# Substitutions in a minibinder against spermidine N(1)-acetyltransferase

The starting design is a 65-residue minibinder that rests an N-terminal loop and two helices against spermidine N(1)-acetyltransferase from Brevibacillus.

Target sequence: MITDYPVLVTERLMLLHLSLHQADDLFEIFSKEETTHHVPRKIHKSKLDTVLYLEKRMADCAEKKAFIWAIYHRESGKTIGVAGLFQYAEKEKSASLGAVLHPDYRGKGMTYESLRAVMAYGFKEIGLVRMEGKCEATNTLSERVMQRLGMVYEGTLRKNVLIKGELRDSKVYSVLQDEYMEDD

Starting binder sequence: MKKSYSLFDDYDPDDPDDRILRLAVEIFFYYEKTGDVERAKELGEKNLGDNPAARFVYDTRIKNA

Backbone model:
Amino acid sequence: MITDYPVLVTERLMLLHLSLHQADDLFEIFSKEETTHHVPRKIHKSKLDTVLYLEKRMADCAEKKAFIWAIYHRESGKTIGVAGLFQYAEKEKSASLGAVLHPDYRGKGMTYESLRAVMAYGFKEIGLVRMEGKCEATNTLSERVMQRLGMVYEGTLRKNVLIKGELRDSKVYSVLQDEYMEDD
Amino acid sequence: MKKSYSLFDDYDPDDPDDRILRLAVEIFFYYEKTGDVERAKELGEKNLGDNPAARFVYDTRIKNA
């Protein structure tokens, strides 16, 4: 399969194209209840659920609706998450930015490291004008990552997401191409 | 609301397109387990239609096997 976007390399990580070879590592992440606390996603109960996720994301990428990578941690040799741009709006030159990281790898700056590379690609290679990020309002880890990326708070959407049977608020952040500082 | 979190978007058994995608994946697993590429191709051509995600699975995993 031909891919239209590159692998990205960072200090500790490689952002690799999605493939089914990552299913076991990603199932370990998506089968953990704690990864559903702040997102409207159910726990993966079998590898099939994770394969369906991967195929759906690979199809999105093949249709140029998204640019999604698997996060490969070089020291451990494991896939520890996914990161990318999704809901790509070509006419508006905008996309949403997001990542999922294995809980044991959180708090070490790896989500930031991943998303900074994705952001650089989105602004420099895709030519995006705007990137948007959202997190459920109590998800302080995700909010701090967006702040560290230099994103600007735009507001709180009230009771706009259903998580575990409860309507919750979401915070919206964004960053514009002319605010992006290439050499951090 | 699910669209605002599409990186986390999972299989929805009530969505007909996702059911067809699941069928495509199950046909691929059948081929992987049995080696019966001709039956897998028959099932795929008869059942998957033009759904983009299911077609992606079939074209990349089964059709060219």
């Amino acid at each position: 399969m031909i891919t239209d976007y590159p692998v990205l390399v960072t200090e500790r990580l490689m952002l690799l194209h999605l493939s089914l070879h990552q299913a076991d590592d990603l199932f370990e992440i998506f089968s953990k209840e704690e990864t559903t606390h702040h997102v409207p996603r159910k726990i993966h109960k079998s590898k099939l659920d994770t394969v369906l996720y991967l195929e759906k994301r690979m199809a999105d990428c093949a249709e140029k609706k998204a640019f999604i990578w698997a996060i490969y941690h070089r020291e451990s040799g494991k896939t520890i998450g996914v990161a990318g741009l999704f809901q790509y709006a070509e006419k508006e030159k905008s996309a949403s930015l997001g990542a999922v990281l294995h809980p044991d790898y959180r708090g070490k700056g790896m989500t930031y490291e991943s998303l900074r590379a994705v952001m650089a690609y989105g602004f420099k290679e895709i030519g995006l004008v705007r990137m948007e990020g959202k997190c459920e309002a109590t998800n302080t880890l995700s909010e701090r990552v967006m702040q560290r990326l230099g994103m600007v708070y735009e507001g709180t959407l009230r009771k706009n997401v259903l998580i575990k049977g409860e309507l919750r608020d979401s915070k919206v952040y964004s960053v514009l191409q002319d605010e992006y500082m290439e050499d951090d | 609301m699910k669209k605002s979190y599409s990186l986390f978007d999972d299989y929805d058994p009530d969505d007909p397109d996702d059911r067809i995608l699941r069928l495509a994946v199950e046909i691929f697993f059948y081929y992987e387990k049995t080696g019966d590429v001709e039956r897998a191709k028959e099932l795929g051509e008869k059942n998957l239609g033009d759904n983009p995600a299911a077609r992606f699975v079939y074209d990349t995993r089964i059709k060219n096997a």

The loop places Leu7 among target Ile68, Val82 and Phe86, and Phe8 against target Val39 and Val100. Binder helices 1 and 3 lie along the target helix spanning Leu48 to Glu63. All structures and binding outcomes described here are computed, not measured.

## Asp9→Trp

Binder Asp9, in the loop, hydrogen-bonds through its backbone to target Arg57. With Asp9→Trp, predicted affinity improves greatly over the starting design.

Trp9 lies against target Leu52, Tyr53 and Lys56. The broad indole ring probably buries nonpolar helix surface that a small carboxylate cannot. This mutant becomes the current lead.

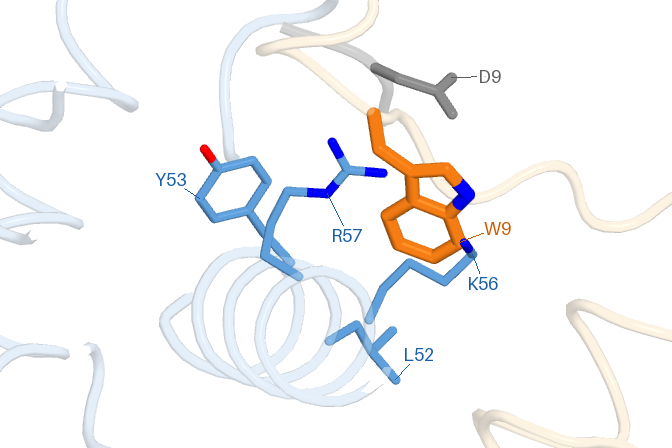
Asp9→Trp, with the old side chain in gray, the new one in orange, and target Leu52, Tyr53, Lys56 and Arg57 in blue. The close-ups each come from a single predicted structure, whose polar contacts are dashed; the text counts only contacts that most of the models share.

## Ser6→Glu + Phe8→Tyr

In the binder loop, Ser6 contacts target Arg57 and Phe86, while Phe8 touches target Val39, Arg41 and Val100. The mutant is predicted to be a far worse binder than the current lead.

It cannot be placed reliably on the target. An added charge or hydroxyl may be costly beside nonpolar residues, but the two effects are not separated.

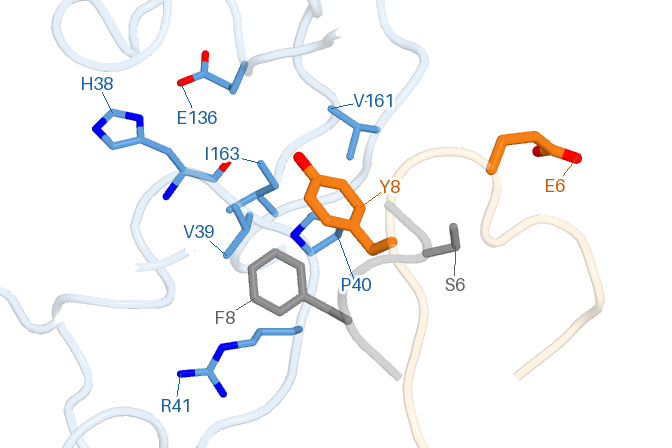
Ser6→Glu + Phe8→Tyr laid onto the earlier design's pose, near target Val39, Pro40, Arg41 and Glu136.

## Leu21→Trp

Leu21, in binder helix 1, touches target Lys56. With tryptophan introduced, modelled affinity falls sharply.

No dependable binding arrangement emerges, perhaps because the ring is too bulky for the space between the helices.

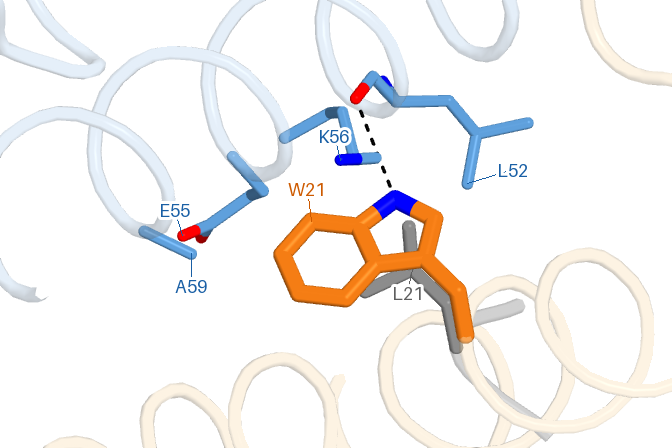
Leu21→Trp beside target Leu52, Glu55, Lys56 and Ala59.

## Trp9→Ile

Binder Trp9 covers target Leu52, Tyr53 and Lys56. The prediction places Trp9→Ile far below the current lead.

The mutant's position is uncertain. Hydrophobicity alone seems insufficient here, since a compact, branched side chain lacks the reach and flat face of an indole.

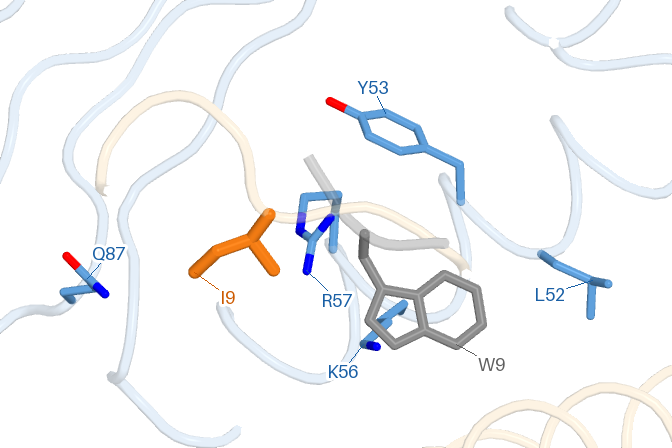
Trp9→Ile with target Leu52, Tyr53, Lys56 and Arg57.

## Ser6→Trp

Binder Ser6 touches target Phe86 and makes a backbone hydrogen bond to target Arg57. Carrying Ser6→Trp, the binder is expected to bind much like the current lead.

Trp6 reaches target Pro40, Lys134 and Cys135, while binder Val25 leaves target Glu55. Gains and losses may cancel, and serine is kept.

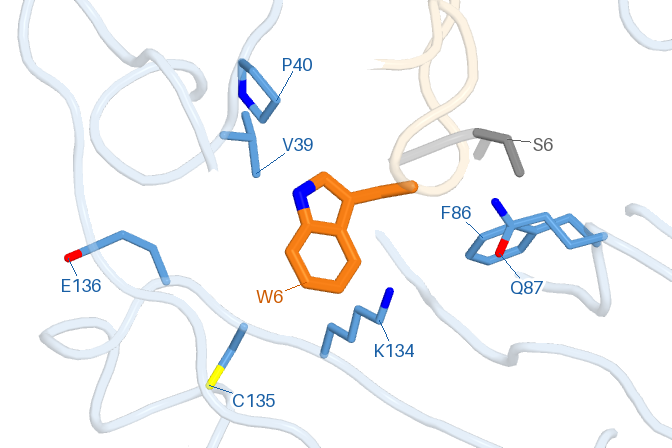
Ser6→Trp among target Pro40, Phe86, Lys134 and Cys135.

## Trp9→Ser

Serine replaces the binder tryptophan that rests on target Leu52, Tyr53 and Lys56. Predicted affinity is greatly diminished relative to the current lead.

The complex cannot be modelled with confidence. As with isoleucine, loss of the ring plausibly deprives the loop of an anchor.

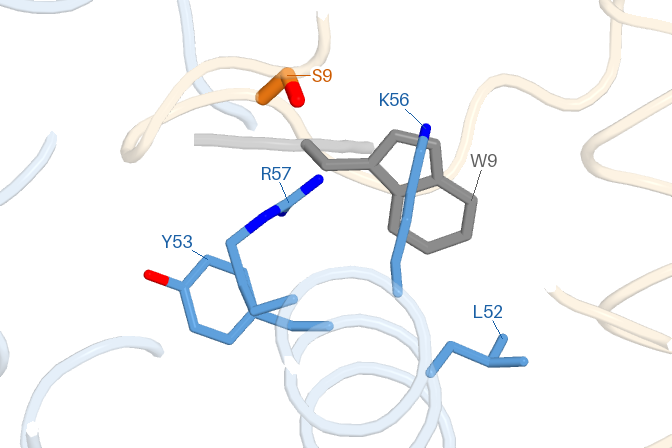
Trp9→Ser facing target Leu52, Tyr53, Lys56 and Arg57.

## Leu7→Glu + Asp59→Glu

Binder Leu7 sits among target Ile68, Val82, Phe86, Gly98 and Ala99, its backbone hydrogen-bonded to target Tyr53. Asp59, in binder helix 3, has no consistent target partner. This mutant is computed to be a better binder than the current lead.

Glu7 retains target Phe86 and moves its backbone bond to target Arg57, while Glu59 remains unengaged. Binder Ser4 gains hydrogen bonding to target Lys56, and binder Tyr5 meets target Asp60. A reseated loop may explain the gain, although this pair alone isolates neither substitution. Both are carried forward.

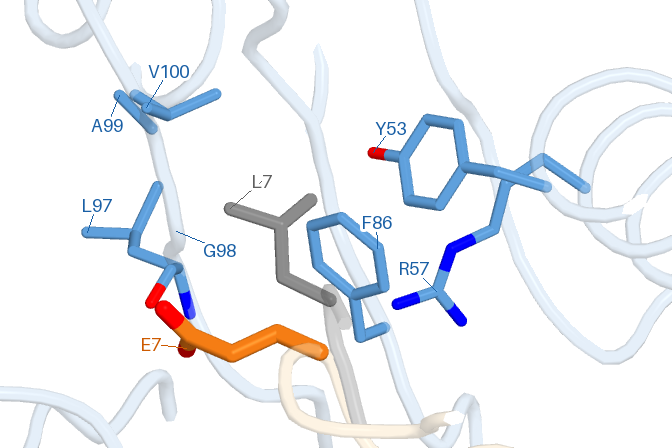
Leu7→Glu with target Tyr53, Arg57, Phe86 and Gly98.

## Phe29→Tyr

Phe29, in binder helix 1, contacts target Leu48 and Val51. With tyrosine in its place, predicted affinity rises.

Tyr29 keeps only target Leu48. In the binder loop, Phe8 gains target Lys134, and Trp9 regains target Tyr53 and adds a backbone bond to target Arg57. The local contacts do not explain the improvement. Tyr29 joins the current lead.

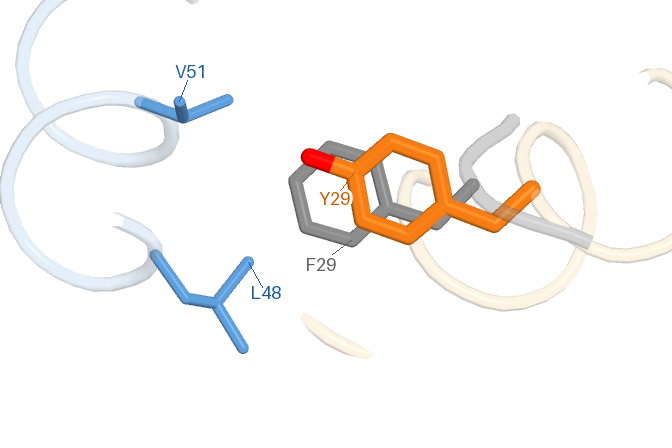
Phe29→Tyr beside target Leu48 and Val51.

## Glu7→Leu

Binder Glu7 lies on target Phe86 and Gly98, with a backbone bond to target Arg57. Modelling places the return to leucine below the current lead.

Leu7 recovers the nonpolar patch around target Ile68 and Val82, but the binder shifts. Its Ser4 loses target Lys56, and its Tyr5 loses target Asp60 and a hydrogen bond to target Glu63. Because binder Glu59 is unchanged, this supports a contribution from Glu7 itself, probably through loop placement.

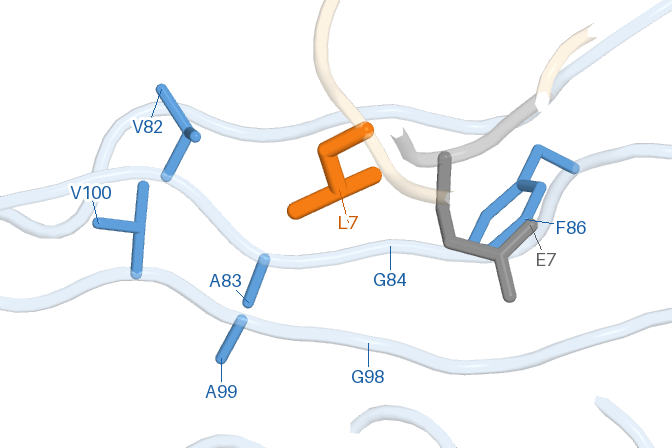
Glu7→Leu among target Val82, Phe86, Gly98 and Ala99.

## Tyr11→Arg

Tyr11, in the binder loop, leans on target Asp49 and Leu52. Carrying arginine there, the binder is predicted to bind far more weakly than the current lead.

No trustworthy pose results. Possible charge pairing with target Asp49 apparently cannot replace an aromatic ring against target Leu52.

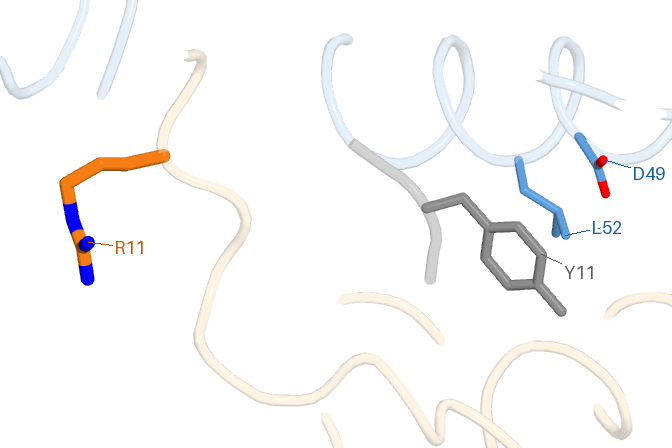
Tyr11→Arg laid onto the earlier design's pose, beside target Asp49 and Leu52.

## Glu7→Val + Ala53→Lys

Binder Glu7 contacts target Arg57, Phe86 and Gly98, and Ala53, in binder helix 3, touches target Lys56. Computed affinity for this pair drops far below that of the current lead.

The binding mode is unresolved. Valine may disturb the loop, or the new lysine may crowd and repel target Lys56, so the cause remains open.

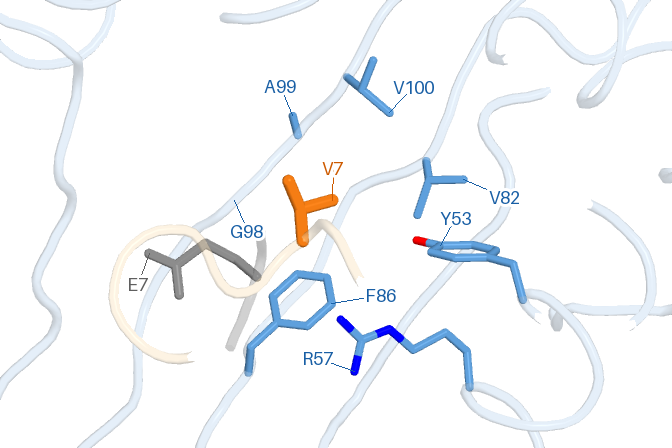
Glu7→Val with target Tyr53, Arg57, Phe86 and Gly98.

## Lys2→Gln + Arg61→Met

Lys2, near the binder's N-terminus, only grazes target Gln87, while Arg61, in binder helix 3, forms a salt bridge with target Glu55. The mutant is predicted to be a much poorer binder than the current lead.

Gln2 makes no lasting contact. Met61 touches target Leu20 and Glu55 but cannot pair charges, and binder Trp9 loses target Arg57. The missing salt bridge is a plausible cause, though neither substitution is tested alone.

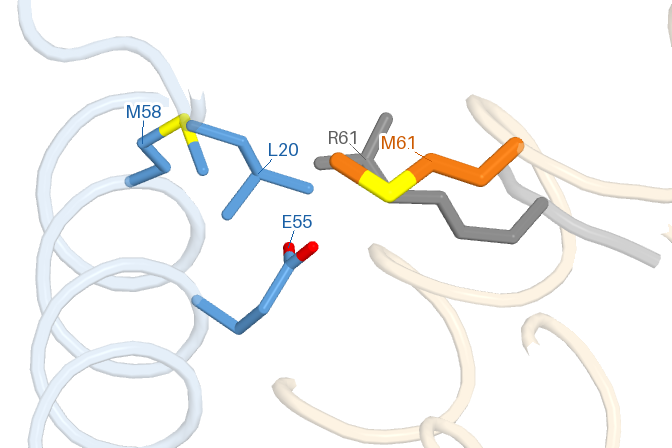
Arg61→Met near target Leu20, Glu55 and Met58.

## Glu7→Thr

Binder Glu7 adjoins target Arg57, Phe86 and Gly98. With threonine introduced, expected affinity falls steeply.

Thr7 keeps target Arg57 and Phe86, yet binder Ser4 and Tyr5 lose the same helix contacts as with leucine. The short, branched side chain may hold the preceding loop segment less favorably.

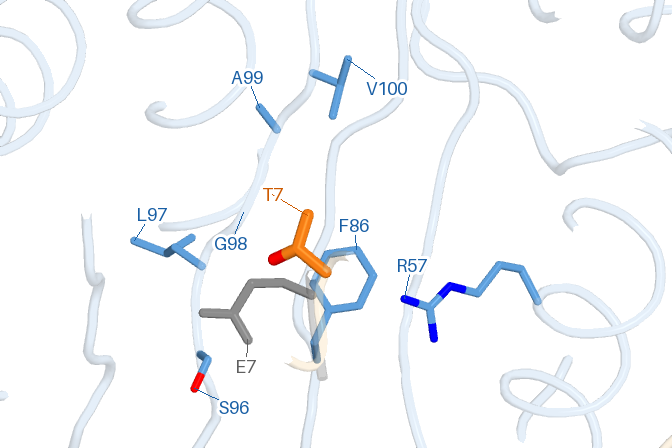
Glu7→Thr with target Arg57, Phe86 and Gly98.

## Glu7→Leu + Trp9→Ser

Binder Glu7 rests on target Phe86 and Gly98, and binder Trp9 on target Tyr53, Lys56 and Arg57. The calculation puts this mutant far below the current lead.

The binder shifts, with Leu7 back in the nonpolar patch and Ser9 keeping only a backbone bond to target Arg57. The decline exceeds that of Glu7→Leu alone, again suggesting that the indole matters.

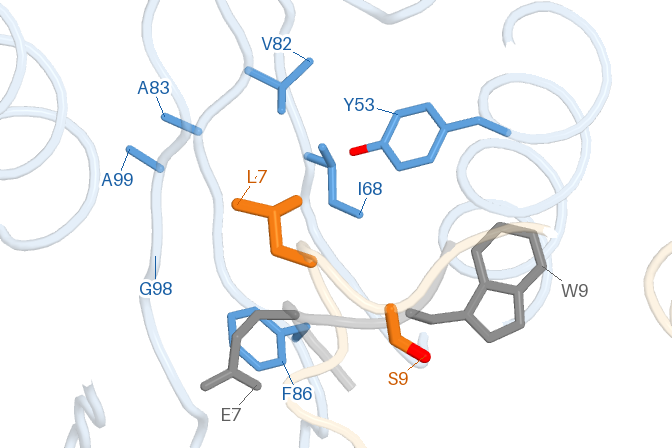
Glu7→Leu + Trp9→Ser among target Tyr53, Ile68, Val82 and Phe86.

## Asp12→Asn

Asp12, in the binder loop, forms a salt bridge with target Lys42. Carrying asparagine, the binder is predicted to bind about as well as the current lead.

Asn12 merely brushes target Lys42, so this charge pair seems dispensable, perhaps because binder Asp14 also pairs with that lysine in the current lead. Aspartate stays.

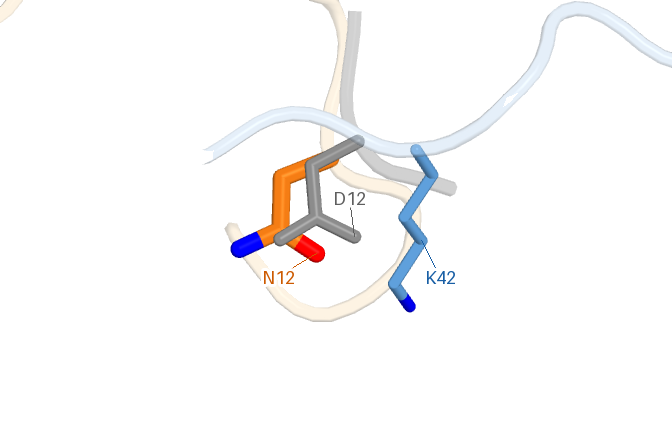
Asp12→Asn beside target Lys42.

## Ser4→Val + Glu7→Asp

The backbones of binder Ser4 and Glu7 hydrogen-bond to target Lys56 and Arg57, respectively, and Glu7 also touches target Phe86 and Gly98. Modelled affinity for this pair is greatly reduced from the current lead.

Asp7 preserves the contacts of Glu7, but the pose changes. Binder Val4 and Tyr5 move to target Val161, and Tyr5 leaves target Asp60 and Glu63. Either substitution could drive this rearrangement.

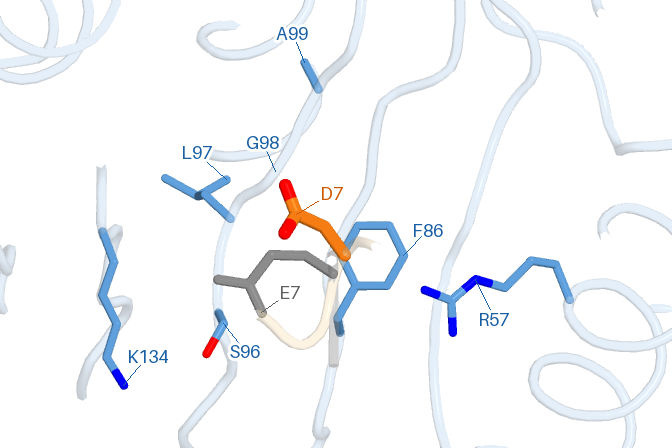
Glu7→Asp with target Arg57, Phe86, Gly98 and Lys134.

## The final design and the target's preferences

The best design carries Leu7→Glu + Asp9→Trp + Phe29→Tyr + Asp59→Glu and is predicted to bind far better than the starting design.

Final binder sequence: MKKSYSEFWDYDPDDPDDRILRLAVEIFYYYEKTGDVERAKELGEKNLGDNPAARFVYETRIKNA

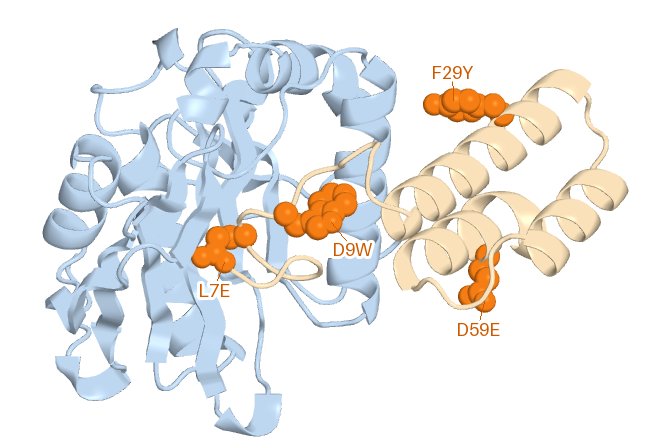
The whole final complex, with the target in pale blue, the binder in pale orange, and side chains that differ from the start as orange spheres.

The predictions favor a binder loop that lays aromatic rings on the target helix: Trp9 on target Tyr53, Lys56 and Arg57, and Tyr11 on target Asp49 and Leu52. They prefer glutamate at binder position 7, even though leucine makes broader nonpolar contact, apparently because it lets binder Ser4 and Tyr5 engage that same helix. On the binder's helices, they favor leucine over tryptophan at 21 and tyrosine over phenylalanine at 29. Binder Phe8, a small residue at 53, and Arg61 opposite target Glu55 appear worth keeping, though that evidence comes from paired substitutions.

Binder position 6 tolerates tryptophan and position 12 asparagine, without predicted gain, and Glu59 has no demonstrated role. The predictions argue against removing the rings at binder positions 9 and 11, adding bulk at 21, or exchanging Glu7 for leucine or threonine.